# A nanobody against bacterial thioredoxin

The starting design is a nanobody that meets its target, the bacterial thiol reductase thioredoxin, with its CDR loops and part of its framework.

Target sequence: MNRGILYFSAPWCGPCKVMSPLIEQMEKQGKIKVKKINVDYDAQMPQKYSVKSVPTLILTDLDGNEISRKIGNLSEQQIQDFYNG

Starting nanobody: QVQLAESGGGLVQAGGSLRLSCAASGRTSGIIRMGWFRQAPGKERDFVAGISWDGSTTYYADSVKGRFTITRDNYKNTLYLQMDSLKPEDTAVYYCKGEYRDPELDIVTLVWGQGTLVTVSS

The predicted pose of the binder on its target:
């Protein structure tokens, strides 16, 4: 299965403080493939995918085409379901 | 909804100074961070400087550190960028960016101004 998650967040984003540790743990455990984008410094990726809020997850194929997205906090199970779906 | 409007751009000679302003309007009570980005012709939009609203922490891109100063006025909801010792490579459209948290939503919204042009002649 050749897919990945783009995770858009910011260090000072209150809601992101809940989801970022989950994303990092799941990546370390090999449950998801994720690229983390800090919107405080990166303008290009949010513009490319029309991301207007954080936290945002975007599921992409190998070519970077968007398959689906979720906005806001998710539980670990919801993140896993999003990645697998 | 929050709106951002930049001003203060213009033509300046190398070595000169310019001060940019970014006025925030609308529902500004939720602003938690603001910053400046710039886009030179044919280039991607790059980070310049940022400031946290809660801690007064400032960050600068290496290319502007020591020359630019970001400040804020919370009563006016206005962000400033003082640009000193300007170089031709500072020529760009400068964009103000804001991060806003609605108390009713569990997200942070990203908002941009429309930009102000700074041209630095040699």
């Amino acid at each position: 299965m050749n897919r990945g998650i783009l995770y858009f967040s910011a260090p000072w984003c209150g809601p992101c403080k809940v989801m970022s540790p989950l994303i990092e743990q799941m990546e370390k455990q090999g449950k998801i493939k994720v690229k983390k984008i800090n919107v405080d410094y990166d303008a290009q990726m949010p513009q490319k995918y029309s991301v207007k809020s954080v936290p945002t997850l975007i599921l992409t194929d190998l070519d970077g085409n968007e398959i689906s997205r979720k906005i806001g906090n998710l539980s670990e199970q919801q993140i896993q379901d999003f990645y697998n779906g | 909804q929050v709106q951002l409007a930049e001003s203060g751009g213009g033509l300046v000679q190398a070595g000169g100074s310019l001060r940019l302003s970014c006025a925030a309007s609308g529902r500004t009570s939720g602003i938690i961070r603001m910053g400046w980005f710039r886009q030179a012709p044919g280039k991607e939009r790059d980070f310049v400087a940022g400031i946290s609203w809660d801690g007064s922490t400032t960050y600068y891109a290496d290319s502007v550190k020591g020359r630019f100063t970001i400040t804020r006025d919370n009563y006016k909801n206005t962000l400033y960028l003082q640009m000193d010792s300007l170089k031709p490579e500072d020529t760009a459209v400068y964009y103000c960016k804001g991060e806003y948290r609605d108390p009713e939503l569990d997200i942070v919204t990203l908002v941009w101004g429309q930009g102000t042009l700074v041209t630095v002649s040699s």

Numbering runs sequentially along each chain, without an antibody scheme. All structures and binding effects here are computed, and none is measured.

The nanobody's CDR3 runs alongside target Lys52 to Val54 and reaches target Pro15. CDR1 and CDR2 face target Trp12, Asp40 and Tyr41, while the framework covers target Tyr41, Ala43 and Gln44. Every mutation is in the nanobody, and each variant is made from the baseline, the best design so far.

## The Asp40 patch and the CDR3 rim

Which binds more tightly, the baseline or a variant with Arg33 to Lys, Lys97 to Met and Asp106 to Leu? Neither; they are predicted to be equivalent. Lys33 keeps the salt bridge to target Asp40. Hydrogen bonds from 97 to the target's Val39 backbone and from 106 to target Asn73 disappear, apparently at little net cost. The baseline stays.

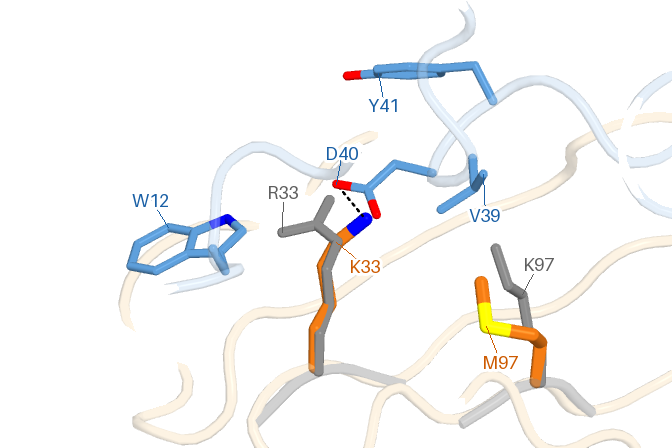
Arg33 to Lys and Lys97 to Met near target Trp12, Val39 and Asp40, with old side chains gray, new ones orange and target residues blue. Here and below, any dashes link polar atoms that lie close in one sampled model; the text goes by what most predictions agree on, which may be fewer bonds.

Suppose we swap Asp106 to Ile and Ile107 to Tyr. Is that an upgrade? No, it is a large predicted downgrade. Ile106 leaves target Pro15 and trades its hydrogen bond for contact with target Gly72 and Asn73. Tyr107 adds contact with target Ile71. These shifts do not explain so large a drop.

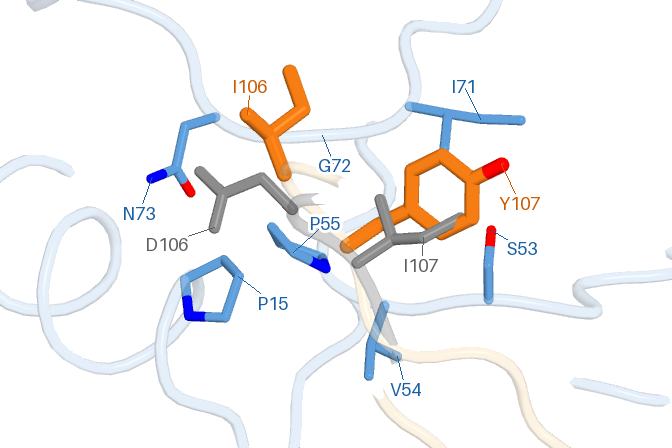
Asp106 to Ile and Ile107 to Tyr near target Pro15, Ser53, Ile71 and Asn73.

Is combining Arg33 to Gly, Tyr59 to Trp and Ile107 to Met a gain, a loss or neutral? A predicted loss. Trp59 newly reaches target Asp40, and Met107 target Ile71, but glycine gives up both the salt bridge and the contact with target Trp12, plausibly the greater cost.

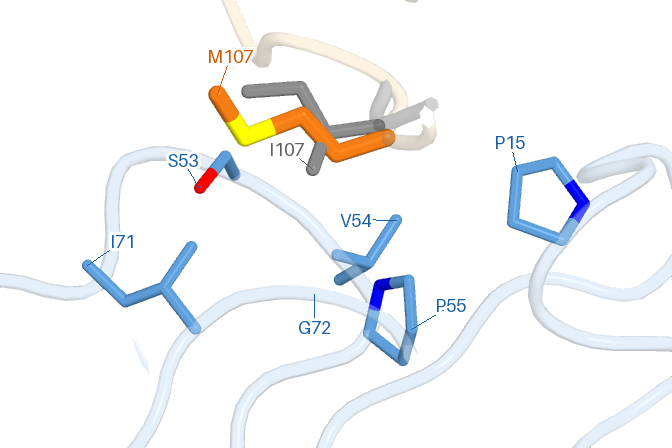
Ile107 to Met near target Ser53 and Ile71.

## CDR3 along Lys52 to Val54

Do Ile32 to Phe, Tyr59 to His and Leu110 to Glu reduce the hold on the target? Yes, the predicted hold falls sharply, and the variant cannot be placed reliably. Leu110 normally lies against target Val39 and Lys52. A carboxylate may suit that partly greasy spot poorly, even with a lysine nearby.

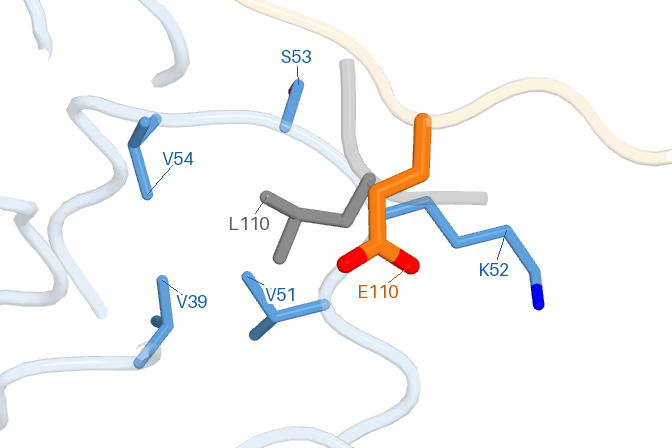
Leu110 to Glu near target Val39 and Lys52.

Take Lys97 to Leu, Ile107 to His and Leu110 to Lys. Does the variant or the baseline bind more tightly? The baseline, by a wide predicted margin. The variant has no trustworthy binding arrangement. Position 110 again carries a charge, now matching that of target Lys52, although any of the mutations could contribute.

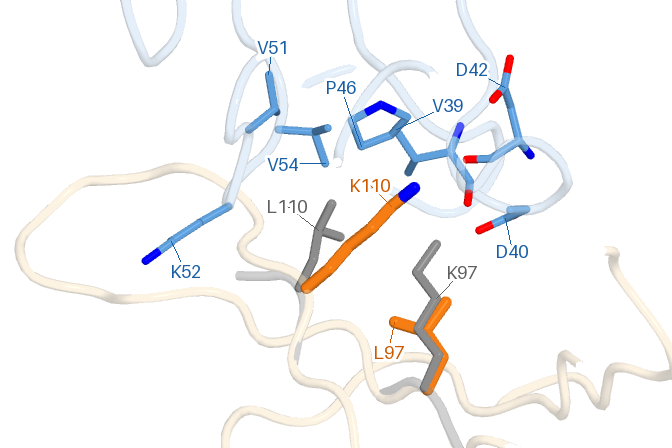
Leu110 to Lys and Lys97 to Leu, overlaid on the baseline pose near target Val39, Asp40 and Lys52.

Would swapping Lys97 to Trp and Arg101 to Phe be an upgrade? No, the prediction is more of a wash, and the baseline stays. Phe101 rests on target Pro15 as arginine did. Trp97 only grazes target Val39 and Asp40, again suggesting that the lysine's hydrogen bond is dispensable.

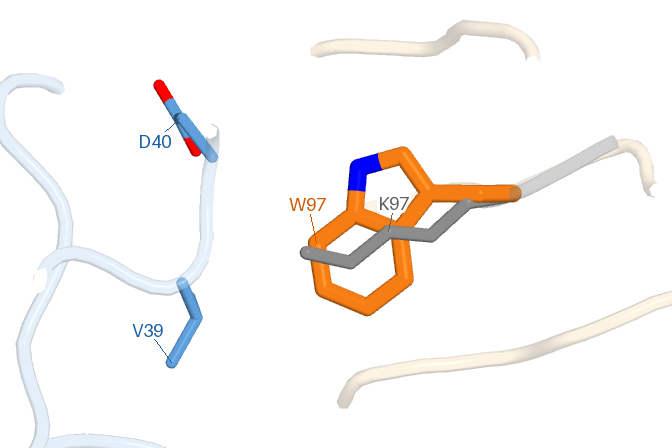
Lys97 to Trp near target Val39 and Asp40.

How would you class Arg101 to Thr, Val108 to Gly and Thr109 to Lys: gain, loss or neutral? Loss, as computed. Gly108 retains the backbone hydrogen bond with target Val54 but has no side chain to fit against that residue and target Cys13. Thr101 also lets go of target Pro15. Backbone pairing probably needs nonpolar contact around it.

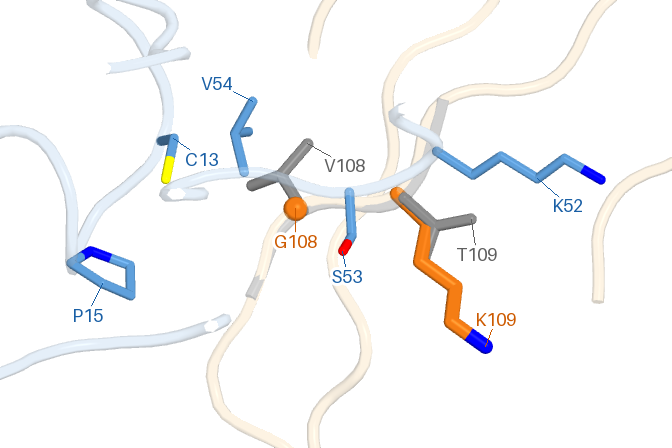
Val108 to Gly and Thr109 to Lys near target Cys13, Lys52, Ser53 and Val54.

Is the grip weakened by Ile107 to Ala, Val108 to Arg and Leu110 to Phe? Yes, the predicted grip is far weaker, with no dependable pose. Residues 108 and 110 both pair their backbones with the target's, so larger side chains might pry that pairing apart.

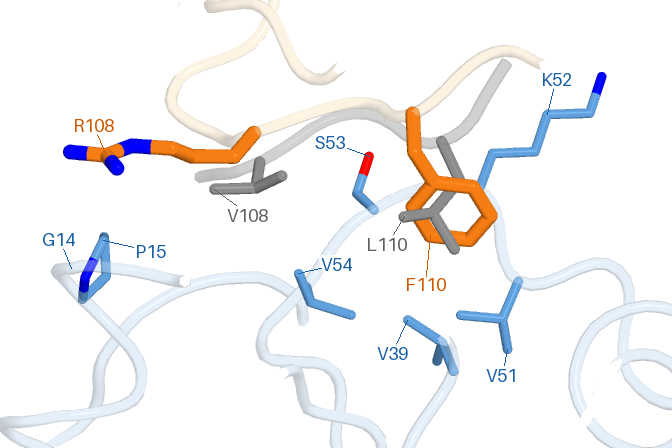
Val108 to Arg and Leu110 to Phe near target Pro15, Val39, Lys52 and Val54.

Set Tyr59 to Arg, Ile107 to Met and Leu110 to Asn against the baseline. Which binds better? The baseline is predicted to be far ahead, and the variant's placement is uncertain. Asparagine is near leucine in size but polar, hinting that 110 needs nonpolar character. Losing the ring that meets target Trp12 and Tyr41 may also matter.

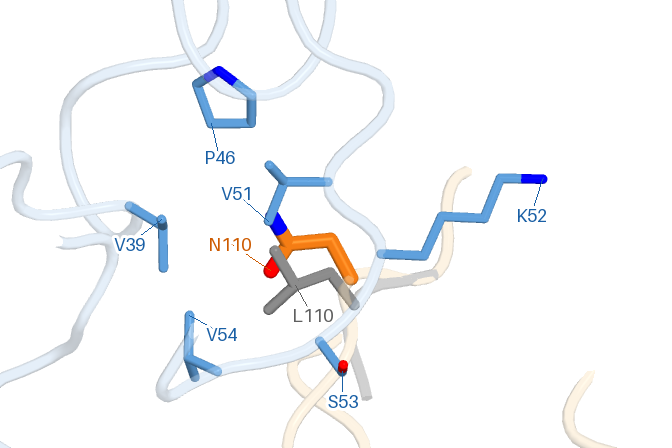
Leu110 to Asn, overlaid on the baseline pose near target Val39 and Lys52.

Suppose we introduce Arg33 to Lys, Tyr59 to Pro and Leu110 to Tyr. Does binding improve? No, the model gives a steep downgrade. Yet the salt bridge survives, and Tyr110 touches more of the target, even hydrogen bonding to its Val51 backbone. Pro59 loses target Trp12 and may distort its own strand. Extra contacts need not mean a better design.

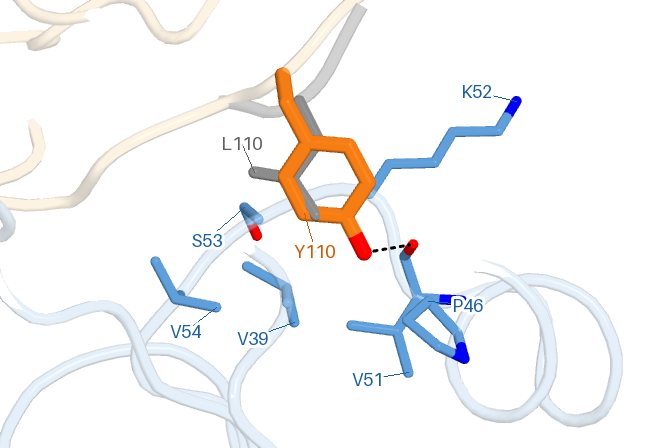
Leu110 to Tyr near target Val39, Val51, Lys52 and Ser53.

Gain, loss or neutral for Arg33 to Ser, Lys97 to Arg and Leu110 to Val? A large predicted loss. Arg97 takes over the salt bridge to target Asp40 that Ser33 cannot make. Val110 keeps its backbone bond but no longer nestles against target Val39 and Lys52, so leucine's reach may matter too.

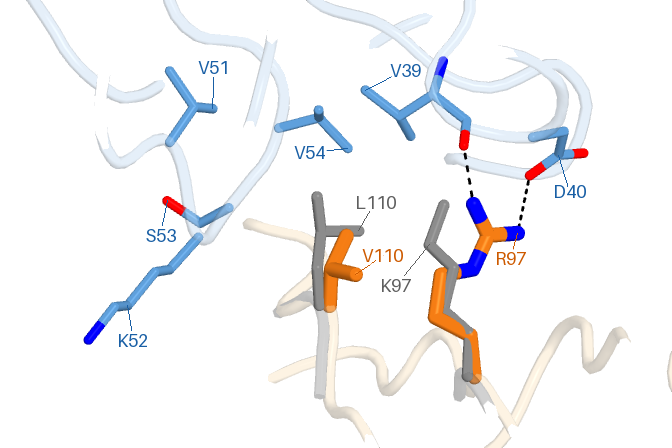
Leu110 to Val and Lys97 to Arg near target Val39, Asp40 and Lys52.

Do Asp106 to Met, Val108 to Lys and Thr109 to Trp loosen the hold? Yes, greatly in the prediction, and no credible complex emerges. Lysine would bring a long, charged chain to where valine meets target Cys13 and Val54, a plausible mismatch, though it is not tested alone.

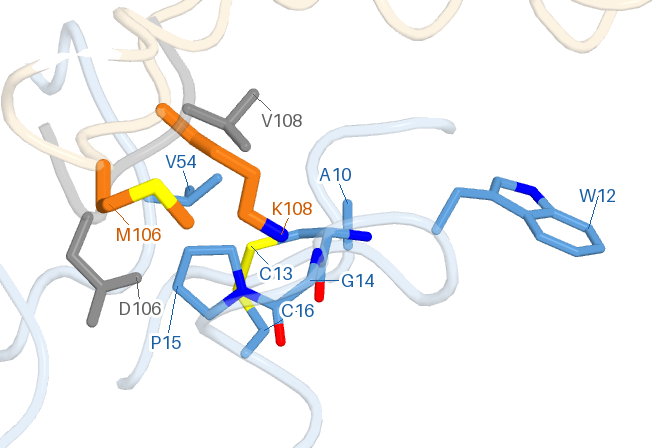
Val108 to Lys and Asp106 to Met, overlaid on the baseline pose near target Trp12, Cys13, Pro15 and Val54.

## Around Pro15 and Trp12

Compare the baseline with Ile32 to Arg, Arg101 to Asn and Asp106 to Asn. Which binds more tightly? The variant is predicted to, and it becomes the baseline. Neither Arg32 nor Asn101 touches the target steadily, and Asn106 stays on target Pro15 without the hydrogen bond to target Asn73. The contacts leave this gain unexplained.

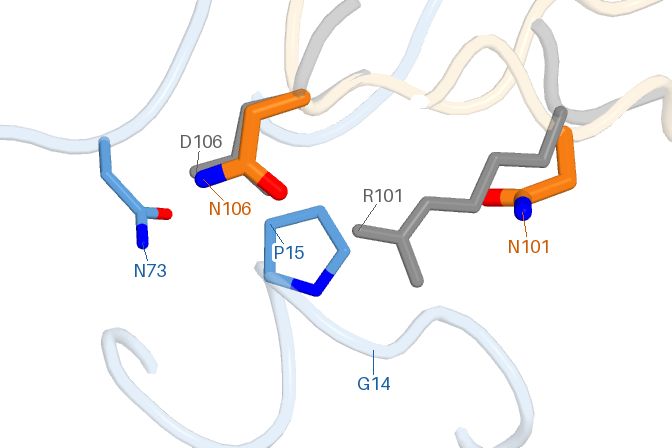
Asp106 to Asn and Arg101 to Asn near target Gly14, Pro15 and Asn73.

Now swap in Thr57 to Arg and Asn101 to Tyr. Is that an upgrade? Yes, a predicted upgrade, and both carry forward. Tyr101 restores contact with target Pro15, and aromatic rings generally sit well on proline. Arg57 makes no lasting contact, but nanobody Arg32 and Glu99 now engage target Trp12, the latter with a hydrogen bond. Neither mutation can take sole credit.

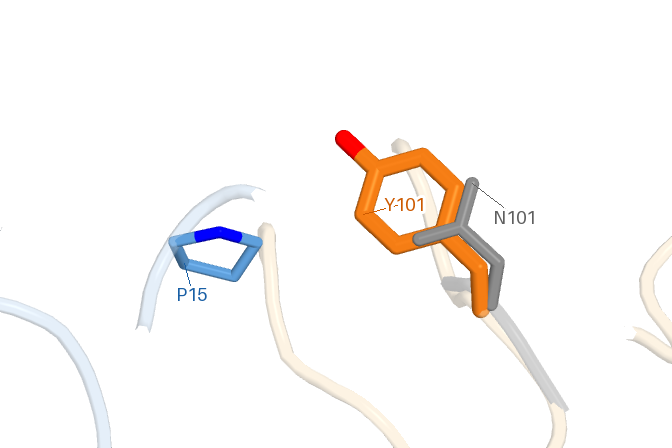
Asn101 to Tyr beside target Pro15.

Where do Lys97 to Leu and Tyr101 to Trp fall: gain, loss or neutral? Neutral by prediction, so the baseline stands. Trp101 covers target Pro15 too, suggesting that either ring serves. Leu97 drops the hydrogen bond to target Val39, while nanobody Arg33 gains one to the target's Asp40 backbone.

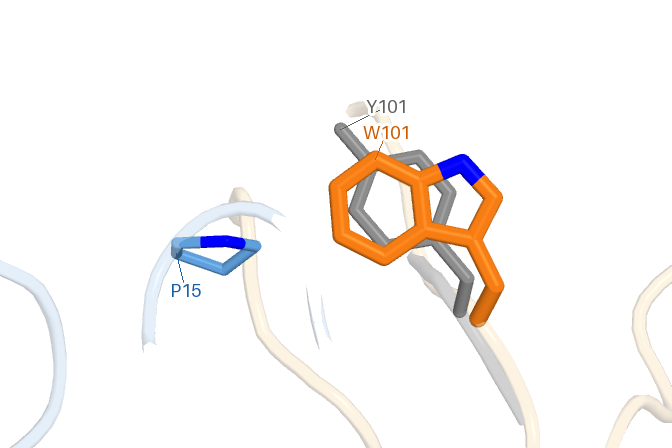
Tyr101 to Trp beside target Pro15.

Do Glu99 to Val and Leu110 to Tyr reduce the hold? Yes, the computed hold drops severely, and the pose becomes unreliable. Valine removes a negative charge near target Asp40, but it also cannot make glutamate's hydrogen bond to target Trp12. Tyrosine at 110 again accompanies a large loss.

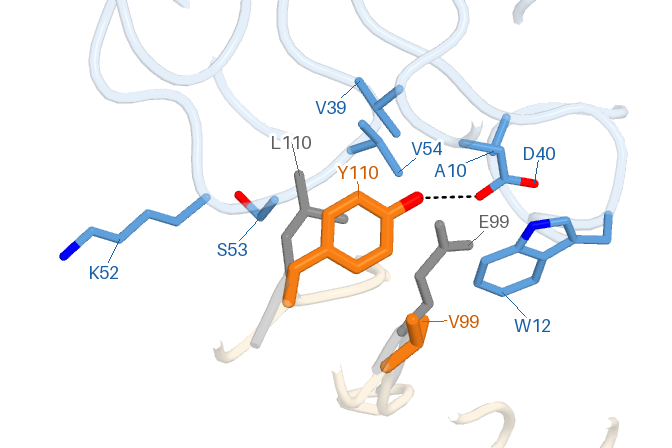
Leu110 to Tyr and Glu99 to Val near target Trp12, Val39, Asp40 and Lys52.

## CDR1 and the Ser53 and Ile71 surface

Which is tighter, the baseline or Arg32 to Leu, Ile107 to Leu and Thr109 to Phe? Neither; the predictions are about level, and the baseline stays. Leu107 preserves contact with target Ser53 and Ile71, and Phe109 settles against Ser53. Nanobody residues 32, 99 and 108 ease away from target Trp12 while Arg57 moves in, perhaps an even trade.

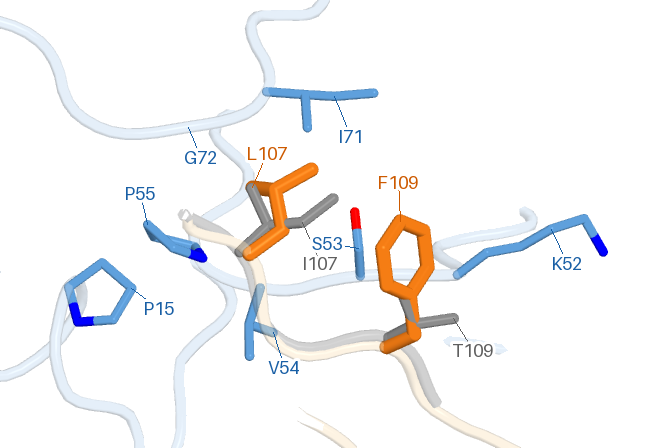
Ile107 to Leu and Thr109 to Phe near target Lys52, Ser53 and Ile71.

Would Arg33 to Pro with Ile107 to Val be a step up? No, a predicted step down. Pro33 abandons target Trp12 and Asp40, and the shorter Val107 loses target Ile71. Nanobody Lys97 picks up a salt bridge to Asp40, apparently without making up the difference.

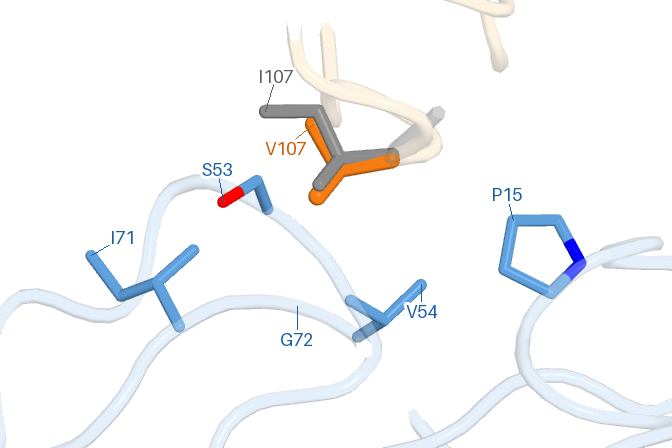
Ile107 to Val near target Ser53 and Ile71.

Should we call Arg33 to Asn with Ile107 to Tyr a gain, a loss or neutral? A loss, in the model. Asn33 still touches target Trp12 but forms no salt bridge, while Tyr107 keeps isoleucine's partners. The missing charge is a likely cause, although Tyr107 also appears in an earlier loss.

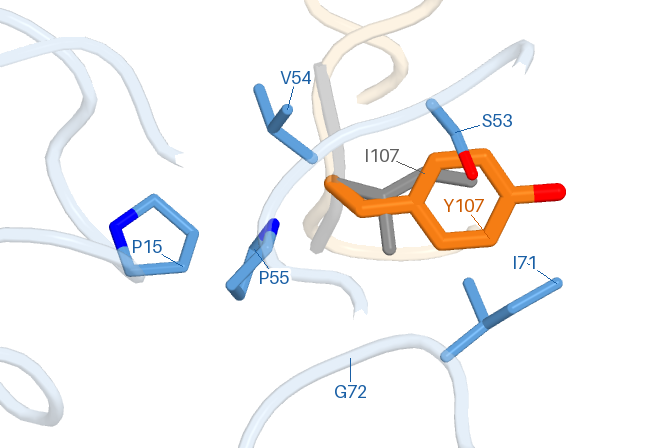
Ile107 to Tyr near target Ser53 and Ile71.

## The whole interface

The best design carries Ile32 to Arg, Thr57 to Arg, Arg101 to Tyr and Asp106 to Asn. It is predicted to bind far better than the start, with a confidently modelled interface.

Final nanobody: QVQLAESGGGLVQAGGSLRLSCAASGRTSGIRRMGWFRQAPGKERDFVAGISWDGSRTYYADSVKGRFTITRDNYKNTLYLQMDSLKPEDTAVYYCKGEYYDPELNIVTLVWGQGTLVTVSS

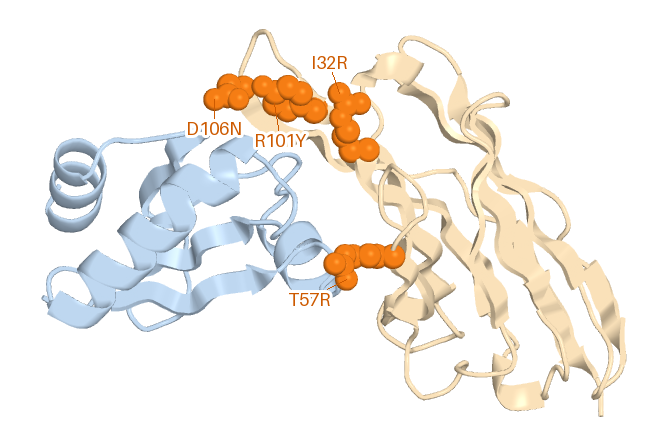
The final complex, with the target pale blue, the nanobody pale orange and side chains that differ from the start as orange spheres.

So what does this target want? Since mutations always come in groups, preferences at single positions are inferences. The predictions favor a CDR3 that pairs its backbone with target Lys52 and Val54, holding compact, nonpolar Val108 against target Cys13 and Val54, and Leu110 against target Val39 and Lys52. They favor a long, positive side chain at 33 for target Trp12 and Asp40, an aromatic ring at 101 for target Pro15, and isoleucine or leucine at 107 for target Ser53 and Ile71.

Nanobody Asn106 and Glu99 are worth keeping, while 97 appears tolerant. The framework contacts with target Tyr41, Ala43 and Gln44 persist but are never tested by mutation. The predictions argue against removing the charge at 33, putting glycine or a long charged residue at 108, and replacing Leu110, since every variant that does so fares far worse.